# An antibody Fv against ribosomal protein bL21

The binder covered a surface of bacterial large ribosomal subunit protein bL21 where strands bearing hydrophobic side chains adjoin a more polar loop. All structures and changes in binding described here were predicted computationally, and none was confirmed by measurement.

Target sequence: MYAIIETGGKQYRVREGDTLYVEKLPAGAGETVEADRVLAVIKDGEVMIGTPSVENAKVFLKVERHGRGKKIIVYKYKPKKNYRRKKGHRQPFSRVTVEKIEA

Starting Fv: VH: EVQLVQSGAEVKKPGSSVKVSCKASGGSSDVVVFSWVRQAPGQGLEWMGGIIPTLGLANYAQKFQGRVTITADESTSTAYMELSSLRSEDTAVYYCARRAQEGKKVTVSWGQGTLVTVSS VL: NFMLTQPHSVSESPGKTVTISCTRSSGNMKLYYVYWYQQRPGSAPTTVIYRNTNRHSGVPDRFSGSIDSSSNSASLTISGLKTEDEADYYCQSIDRKRFQRVFGGGTKLTVL

Backbone model:
Amino acid sequence: MYAIIETGGKQYRVREGDTLYVEKLPAGAGETVEADRVLAVIKDGEVMIGTPSVENAKVFLKVERHGRGKKIIVYKYKPKKNYRRKKGHRQPFSRVTVEKIEA
Amino acid sequence: EVQLVQSGAEVKKPGSSVKVSCKASGGSSDVVVFSWVRQAPGQGLEWMGGIIPTLGLANYAQKFQGRVTITADESTSTAYMELSSLRSEDTAVYYCARRAQEGKKVTVSWGQGTLVTVSS
Amino acid sequence: NFMLTQPHSVSESPGKTVTISCTRSSGNMKLYYVYWYQQRPGSAPTTVIYRNTNRHSGVPDRFSGSIDSSSNSASLTISGLKTEDEADYYCQSIDRKRFQRVFGGGTKLTVL
């Protein structure tokens, strides 16, 4: 069984026990957060589609840690301080484990 | 308000296929669901299936599994339903519906319907 | 699989109140969303109630939806009946275990 969830405006395909990187969540490390929406649940090759959300379906994400890290490949200019000054270069993220899918 | 316009009526022979289109005008929701529902003459509504165009995920009624294919073209905001191996009992009006959610509010739009007649 | 059973027809006078029932044959009605649709003769359906009790945009507040767990049913209640309410009414619910959506058989409302 897996679900398509939405959190931080982005969609992810998840199974219980998966570790994934999502947009930074407002919770601290060690805390559990419910995904914003469950868009679909897939079980034994069959699909349940929400309208658009599958209500009464819930996905719980345990926050392992936060970080910053995704480096977008911009063509390399000279290695100068200009590169380091720009916000948005490294997106804040949360590393989460899918603790539970209630479907 | 979102308008759904379906393709025109069709007359088909038994054993052939039909493909009905449903084009949405307006609307700006990220994630929507298109559903297909049919109504045989003098009968009630029957759910056939649906699709989330942005995810490419379709769900089918068990009765039509293997005969129905639901697809979508996100770039044209158009959903399609194809029914194969047509029989006389497939004569019906075929409706599309589009569901969107904005906050707590659910908005459903219905197409005008497409009459498909299956006769020899 | 399950069925949704509606009365074939109901009738009532203008200004009165009517209730259209929708009984689920198996599974717990309160665990699954119920939708209500109106279809006037010769027209496409329109949505009246979504997710048990919420009125669709443009639907008058004299339309209301409810769930009765003890009878495993949903109801559409229309107060202050008007002749324009004459239509067929369908309930719909889902089976999340089989990922199926099912319509009730429909109820013809006559306003006399």

Numbering runs sequentially along each chain, without an antibody scheme. Binder residues are marked heavy or light.

In the starting model, heavy CDR2 lay against target Ile4, Leu39 and Ile49, while heavy CDR3 met the target loop from Thr51 to Ser53. The light chain covered target Glu46 to Met48 and reached Glu55 and Asn56. Each variant was compared with the parent sequence, meaning the best design up to that point.

## The strands facing heavy CDR2

Modeling suggested that, upon changing heavy Leu55 to Trp and light Ile94 to Leu, the binder gained affinity. Heavy Leu55 had rested on target Ile4 and Leu39. The larger tryptophan left Leu39 but kept Ile4, spread across target Gln11, Tyr12 and Arg13, and hydrogen-bonded to Gln11. The heavy Asp30 backbone also bonded to target Gln11. In light CDR3, Leu94 only grazed target Met48, against which isoleucine had packed. The broad indole ring seemed the likelier source of the gain, although this pairing could not establish that. Both substitutions were carried forward.

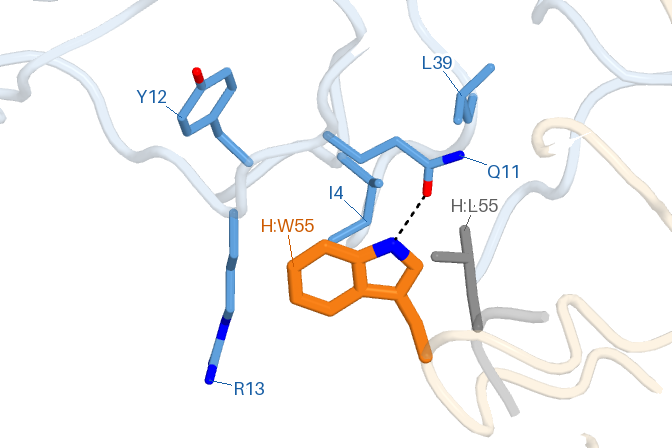
Heavy Leu55 to Trp, with the old side chain in gray, the new one in orange, and target Ile4, Gln11, Tyr12, Arg13 and Leu39 in blue. Throughout, dashed lines are the polar contacts of just the one model drawn; the text goes by what most predictions agree on, which may be fewer bonds.

With heavy Val33 to Leu and heavy Leu57 to Met applied, predicted binding was greatly reduced. In the parent, heavy Val33 in CDR1 had touched target Ile49 and Pro52, and heavy Leu57 had touched target Ile4. The variant could not be placed reliably on the target. Longer side chains may have crowded a close fit, but neither could be blamed alone, and both were dropped.

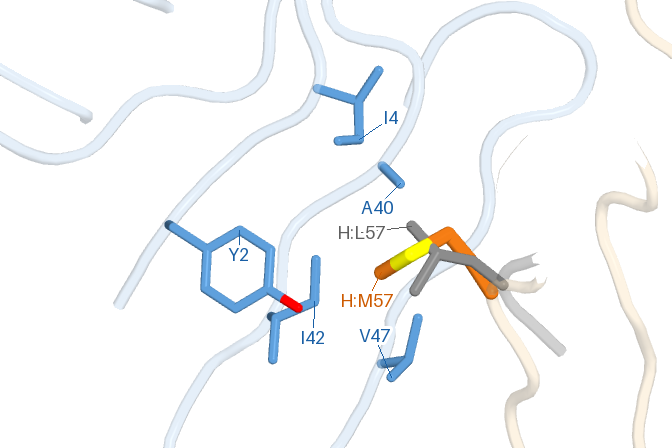
Heavy Leu57 to Met, with target Tyr2, Ile4, Ala40, Ile42 and Val47.

Set against the parent sequence, the heavy Ile52 to Leu variant was superior in modeled binding. This CDR2 side chain kept its contact with target Ile49 and exchanged Leu39 for Ile4, while heavy Asp30 lost its backbone bond to target Gln11. Leucine is the same size as isoleucine but branches farther from the backbone, a shape that may have suited this hydrophobic patch better. The substitution was kept.

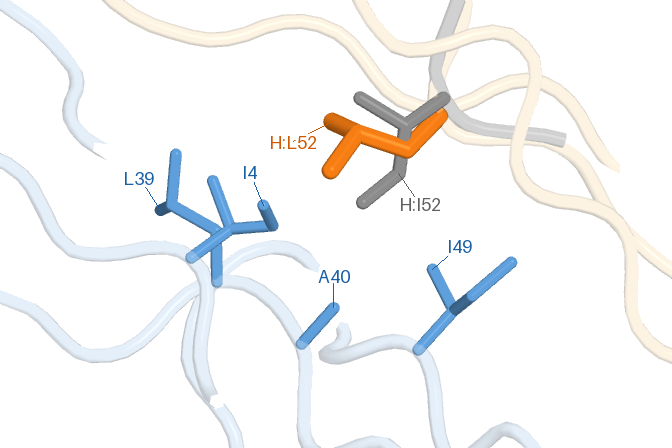
Heavy Ile52 to Leu, with target Ile4, Leu39, Ala40 and Ile49.

## The polar edge at light CDR1 and heavy CDR3

Introducing light Tyr33 to Asp left predicted binding steady. The backbone hydrogen bond and packing with target Glu55 persisted, although two negative charges now sat close together and light Tyr35 lost its hold on target Thr51. The aromatic ring appeared dispensable, but the parent sequence stayed as it was.

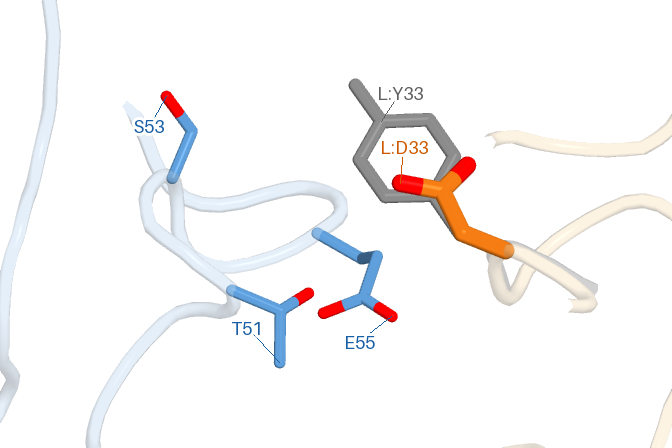
Light Tyr33 to Asp, with target Thr51, Ser53 and Glu55.

Modeling suggested that the binder retained its affinity upon changing heavy Gly103 to Tyr. The glycine backbone had hydrogen-bonded to target Arg37, which the tyrosine merely brushed. That bond probably contributed little, and the added ring found no surface to cover. Glycine remained.

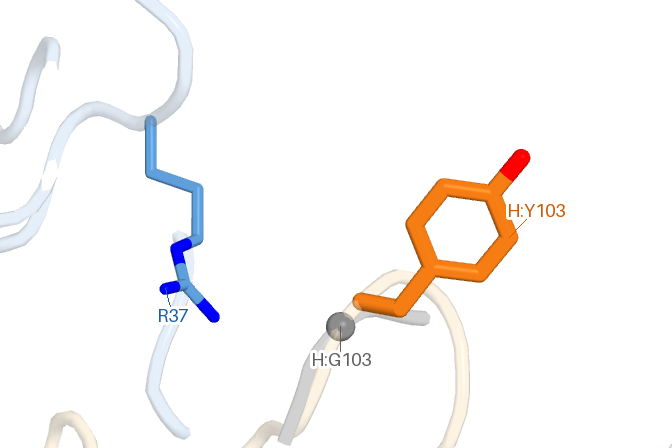
Heavy Gly103 to Tyr, beside target Arg37.

With light Tyr32 to Arg applied, computed binding was maintained. Both side chains only skimmed target Glu55 and Asn56, so the new positive charge formed no salt bridge with the glutamate. Light CDR3 picked up contacts and heavy Asn59 lost its packing on target Ile49, with no apparent net benefit. The substitution was not kept.

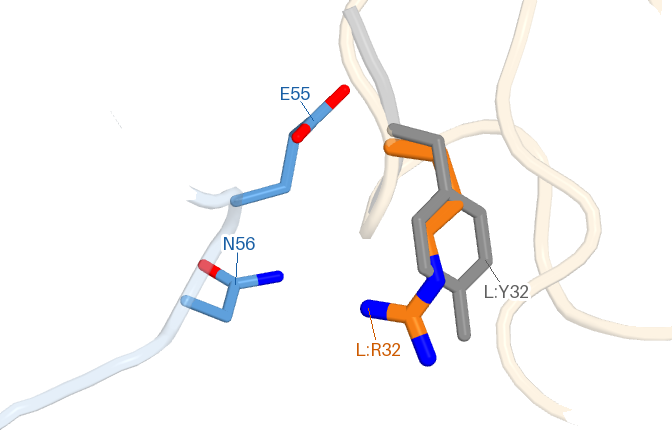
Light Tyr32 to Arg, with target Glu55 and Asn56.

The light Leu31 to Thr variant was indistinguishable from the parent in predicted binding. Either residue bonded to target Asn56 through its backbone, which probably explained why a small polar side chain served as well as a hydrophobic one. Leucine stayed.

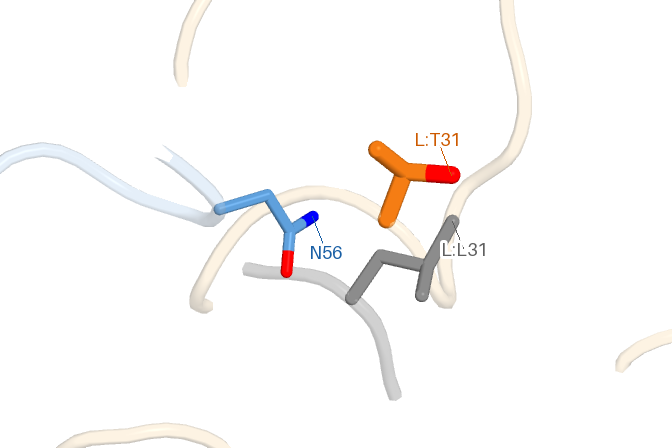
Light Leu31 to Thr, beside target Asn56.

## The tip of heavy CDR2

Introducing heavy Trp55 to Tyr gave much looser predicted binding. Tyrosine still reached target Ile4 and Gln11, but lost Tyr12, Arg13 and the hydrogen bond to Gln11. Heavy Leu52 also slipped off target Ile4. An aromatic ring alone was apparently insufficient without the breadth and hydrogen-bonding geometry of the indole, and tryptophan was retained.

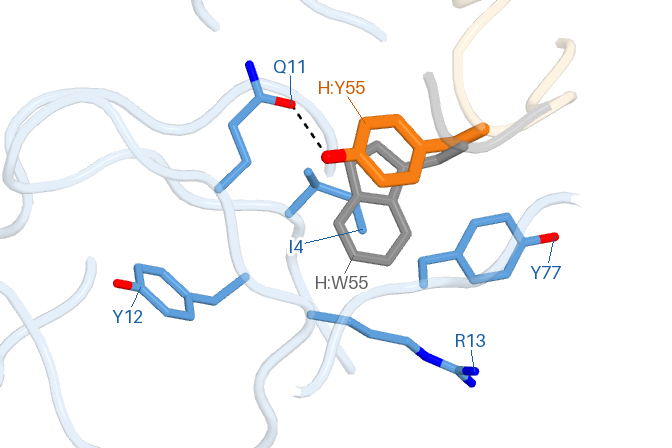
Heavy Trp55 to Tyr, with target Ile4, Gln11, Tyr12, Arg13 and Tyr77.

Modeling suggested that, upon changing heavy Leu57 to Tyr and light Arg51 to Thr, the binder kept about the same affinity. Heavy Tyr57 preserved leucine's contacts with target Ile4 and Ile42, added Val47 and Arg13, and hydrogen-bonded to Arg13. In light CDR2, threonine gave up arginine's faint contact with target Thr51 to Ser53. The effects may have canceled, or both may have been small. Neither substitution went forward.

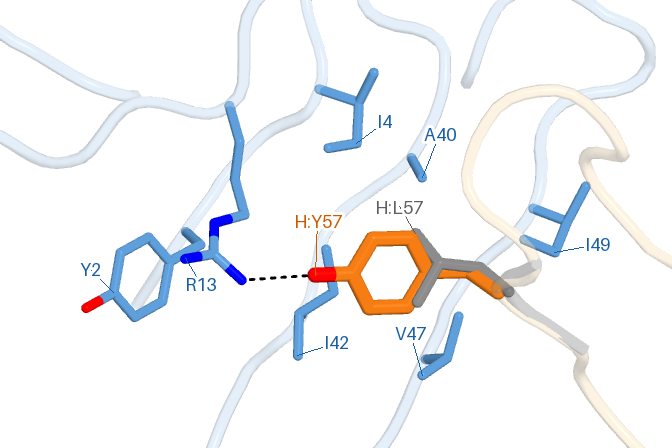
Heavy Leu57 to Tyr, with target residues including Ile4, Arg13, Ile42 and Val47.

With heavy Trp55 to Leu applied, modeled binding was sharply reduced. Leucine held only target Ile4, leaving Gln11 to Arg13, and heavy Val31, Val33 and Leu52 each lost some packing. This reversal isolated the tryptophan and supported its role in the earlier paired gain, perhaps partly through seating its neighbors. The parent sequence stood.

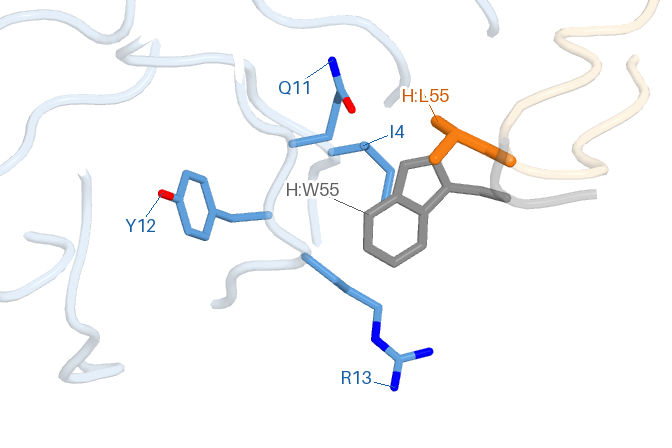
Heavy Trp55 to Leu, with target Ile4, Gln11, Tyr12 and Arg13.

## The CDR1 loops of both chains

Compared with the parent, the light Tyr32 to Pro variant had equivalent predicted binding. Proline packed against target Glu55, which tyrosine had hardly reached. However, the flanking light Leu31 and Tyr33 lost their backbone bonds to target Asn56 and Glu55, respectively. The rigid ring may have reshaped the loop, trading hydrogen bonds for packing. It was not adopted.

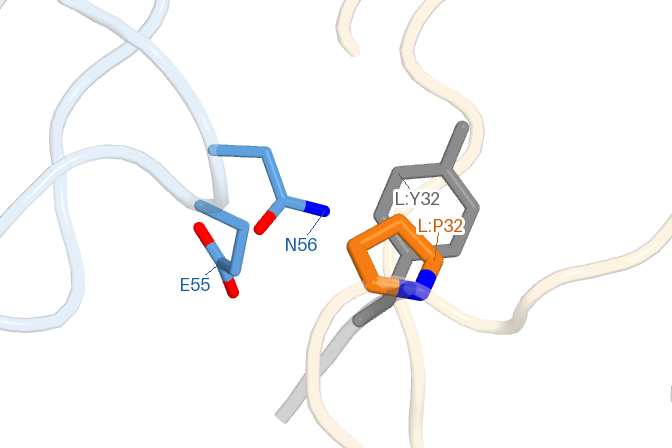
Light Tyr32 to Pro, with target Glu55 and Asn56.

When light Tyr35 to Thr was introduced, computed binding held steady. Tyrosine had packed on target Thr51 and hydrogen-bonded to its side chain and backbone, whereas the shorter threonine made no lasting contact. The contacts did not explain why this loss was tolerated. The parent kept tyrosine.

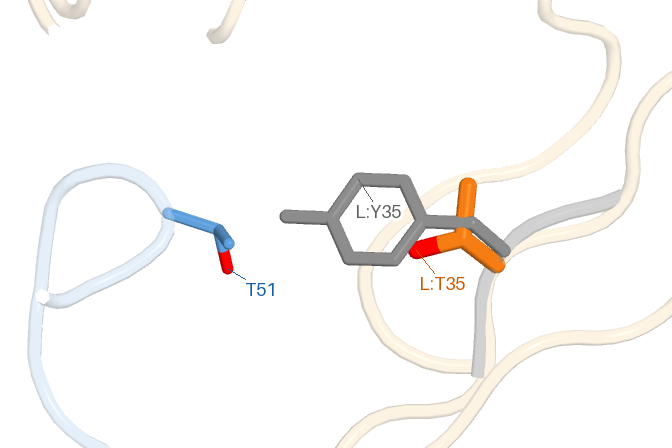
Light Tyr35 to Thr, beside target Thr51.

Modeling suggested that the binder gained affinity upon changing heavy Asp30 to Lys. Aspartate had no persistent target contact in the parent, while lysine bonded to target Gln11 through its backbone. Aspartate had made that same bond in an earlier design, so it was unlikely to be the whole explanation. Reversing the charge near target Glu6 may have helped, although no salt bridge appeared. Lysine joined the parent sequence.

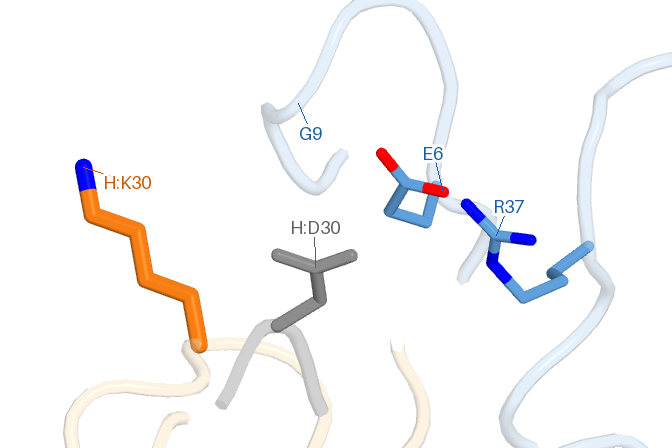
Heavy Asp30 to Lys, with target Glu6, Gly9 and Arg37.

## The target segment from Val47 to Glu55

With light Arg101 to Asn applied, predicted binding was reduced. This CDR3 arginine had bonded to the target Ile49 backbone, packed on Thr51 and formed a salt bridge with Glu55. The short, neutral asparagine scarcely reached target Thr51, to which light Tyr35 and Arg51 also lost hydrogen bonds. Both length and charge probably mattered, and arginine stayed.

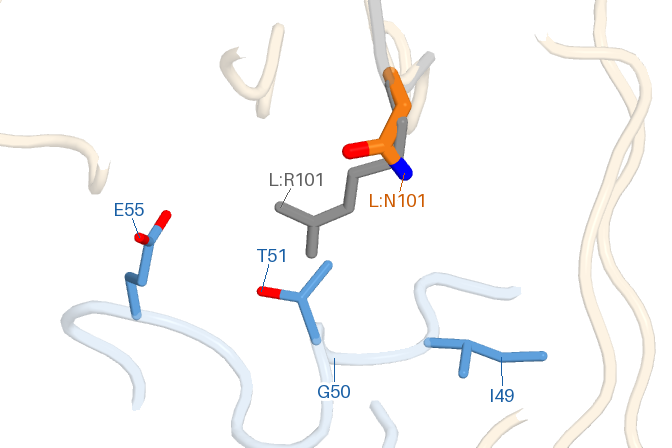
Light Arg101 to Asn, with target Ile49, Gly50, Thr51 and Glu55.

Set against the parent, the heavy Leu57 to Val variant was indistinguishable in modeled binding. Its packing moved from target Ile4 to Ile42 and Ile49, suggesting that this hydrophobic patch offered interchangeable resting places. Leucine was retained.

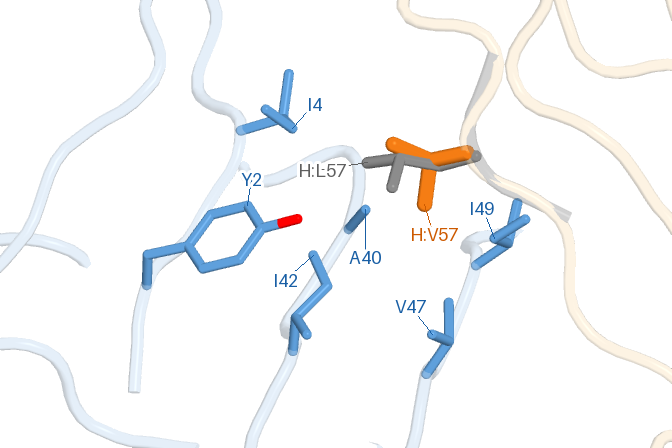
Heavy Leu57 to Val, with target residues including Ile4, Ile42 and Ile49.

Introducing heavy Asn59 to Trp produced far looser predicted binding. The CDR2 asparagine had hydrogen-bonded to the target Val47 backbone while fitting against Val47 and Ile49. No dependable bound arrangement emerged for the variant. Tryptophan was plausibly too bulky for a site that suited a compact amide, and it was discarded.

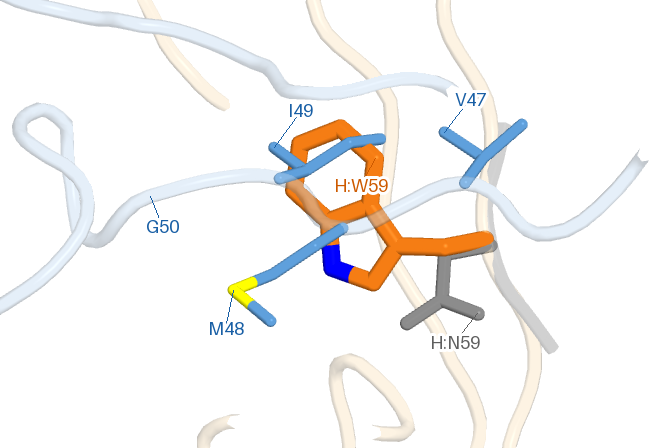
Heavy Asn59 to Trp, overlaid on the parent's pose, with target Val47, Met48, Ile49 and Gly50.

Modeling suggested that, upon changing heavy Arg99 to Tyr, the binder gained affinity. Both side chains packed against target Thr51 and Pro52 from heavy CDR3, so the contact partners alone did not explain the difference. Aromatic rings often stack well on proline, and tyrosine has less flexibility to lose than arginine; either could have contributed. The substitution was kept.

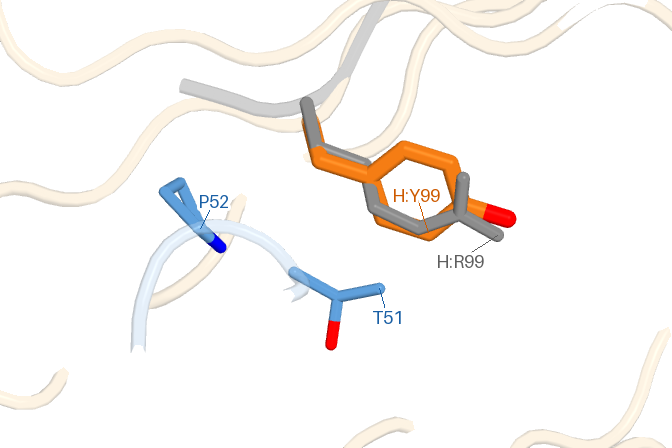
Heavy Arg99 to Tyr, with target Thr51 and Pro52.

## The whole interface

The best design combined heavy Asp30 to Lys, Ile52 to Leu, Leu55 to Trp and Arg99 to Tyr with light Ile94 to Leu, the last never tested alone. It was predicted to bind far better than the starting Fv, and its interface was modeled with confidence.

Final Fv: VH: EVQLVQSGAEVKKPGSSVKVSCKASGGSSKVVVFSWVRQAPGQGLEWMGGILPTWGLANYAQKFQGRVTITADESTSTAYMELSSLRSEDTAVYYCARYAQEGKKVTVSWGQGTLVTVSS VL: NFMLTQPHSVSESPGKTVTISCTRSSGNMKLYYVYWYQQRPGSAPTTVIYRNTNRHSGVPDRFSGSIDSSSNSASLTISGLKTEDEADYYCQSLDRKRFQRVFGGGTKLTVL

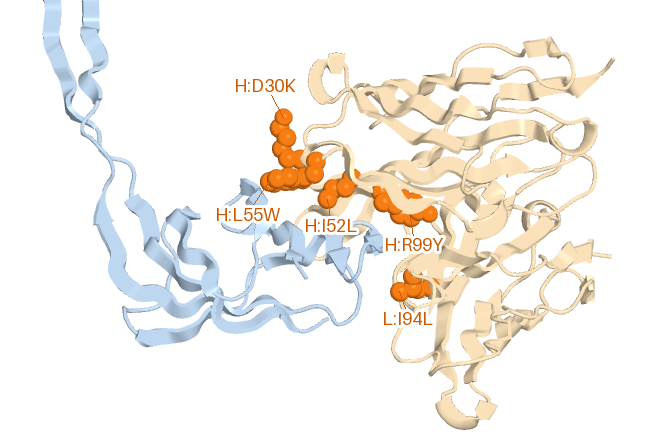
The final complex, with the target in pale blue, the binder in pale orange and the side chains that differ from the start as orange spheres.

On the target's strands, the predictions favored tryptophan at heavy 55 to span target Ile4 and Gln11 to Arg13, leucine at heavy 52 on the hydrophobic patch, and a compact asparagine at heavy 59 against the target Val47 backbone. Nearby, they preferred lysine to aspartate at heavy 30. Along the target loop, they favored tyrosine at heavy 99 over target Thr51 and Pro52, and a long, positive arginine at light 101 reaching target Ile49 and Glu55.

The tested light CDR1 positions and heavy 103 tolerated change without benefit, as did heavy 57 with valine. The changes to avoid, according to the predictions, were smaller side chains at heavy 55, bulk at heavy 59, a short neutral residue at light 101, and lengthening heavy 33 and 57 together.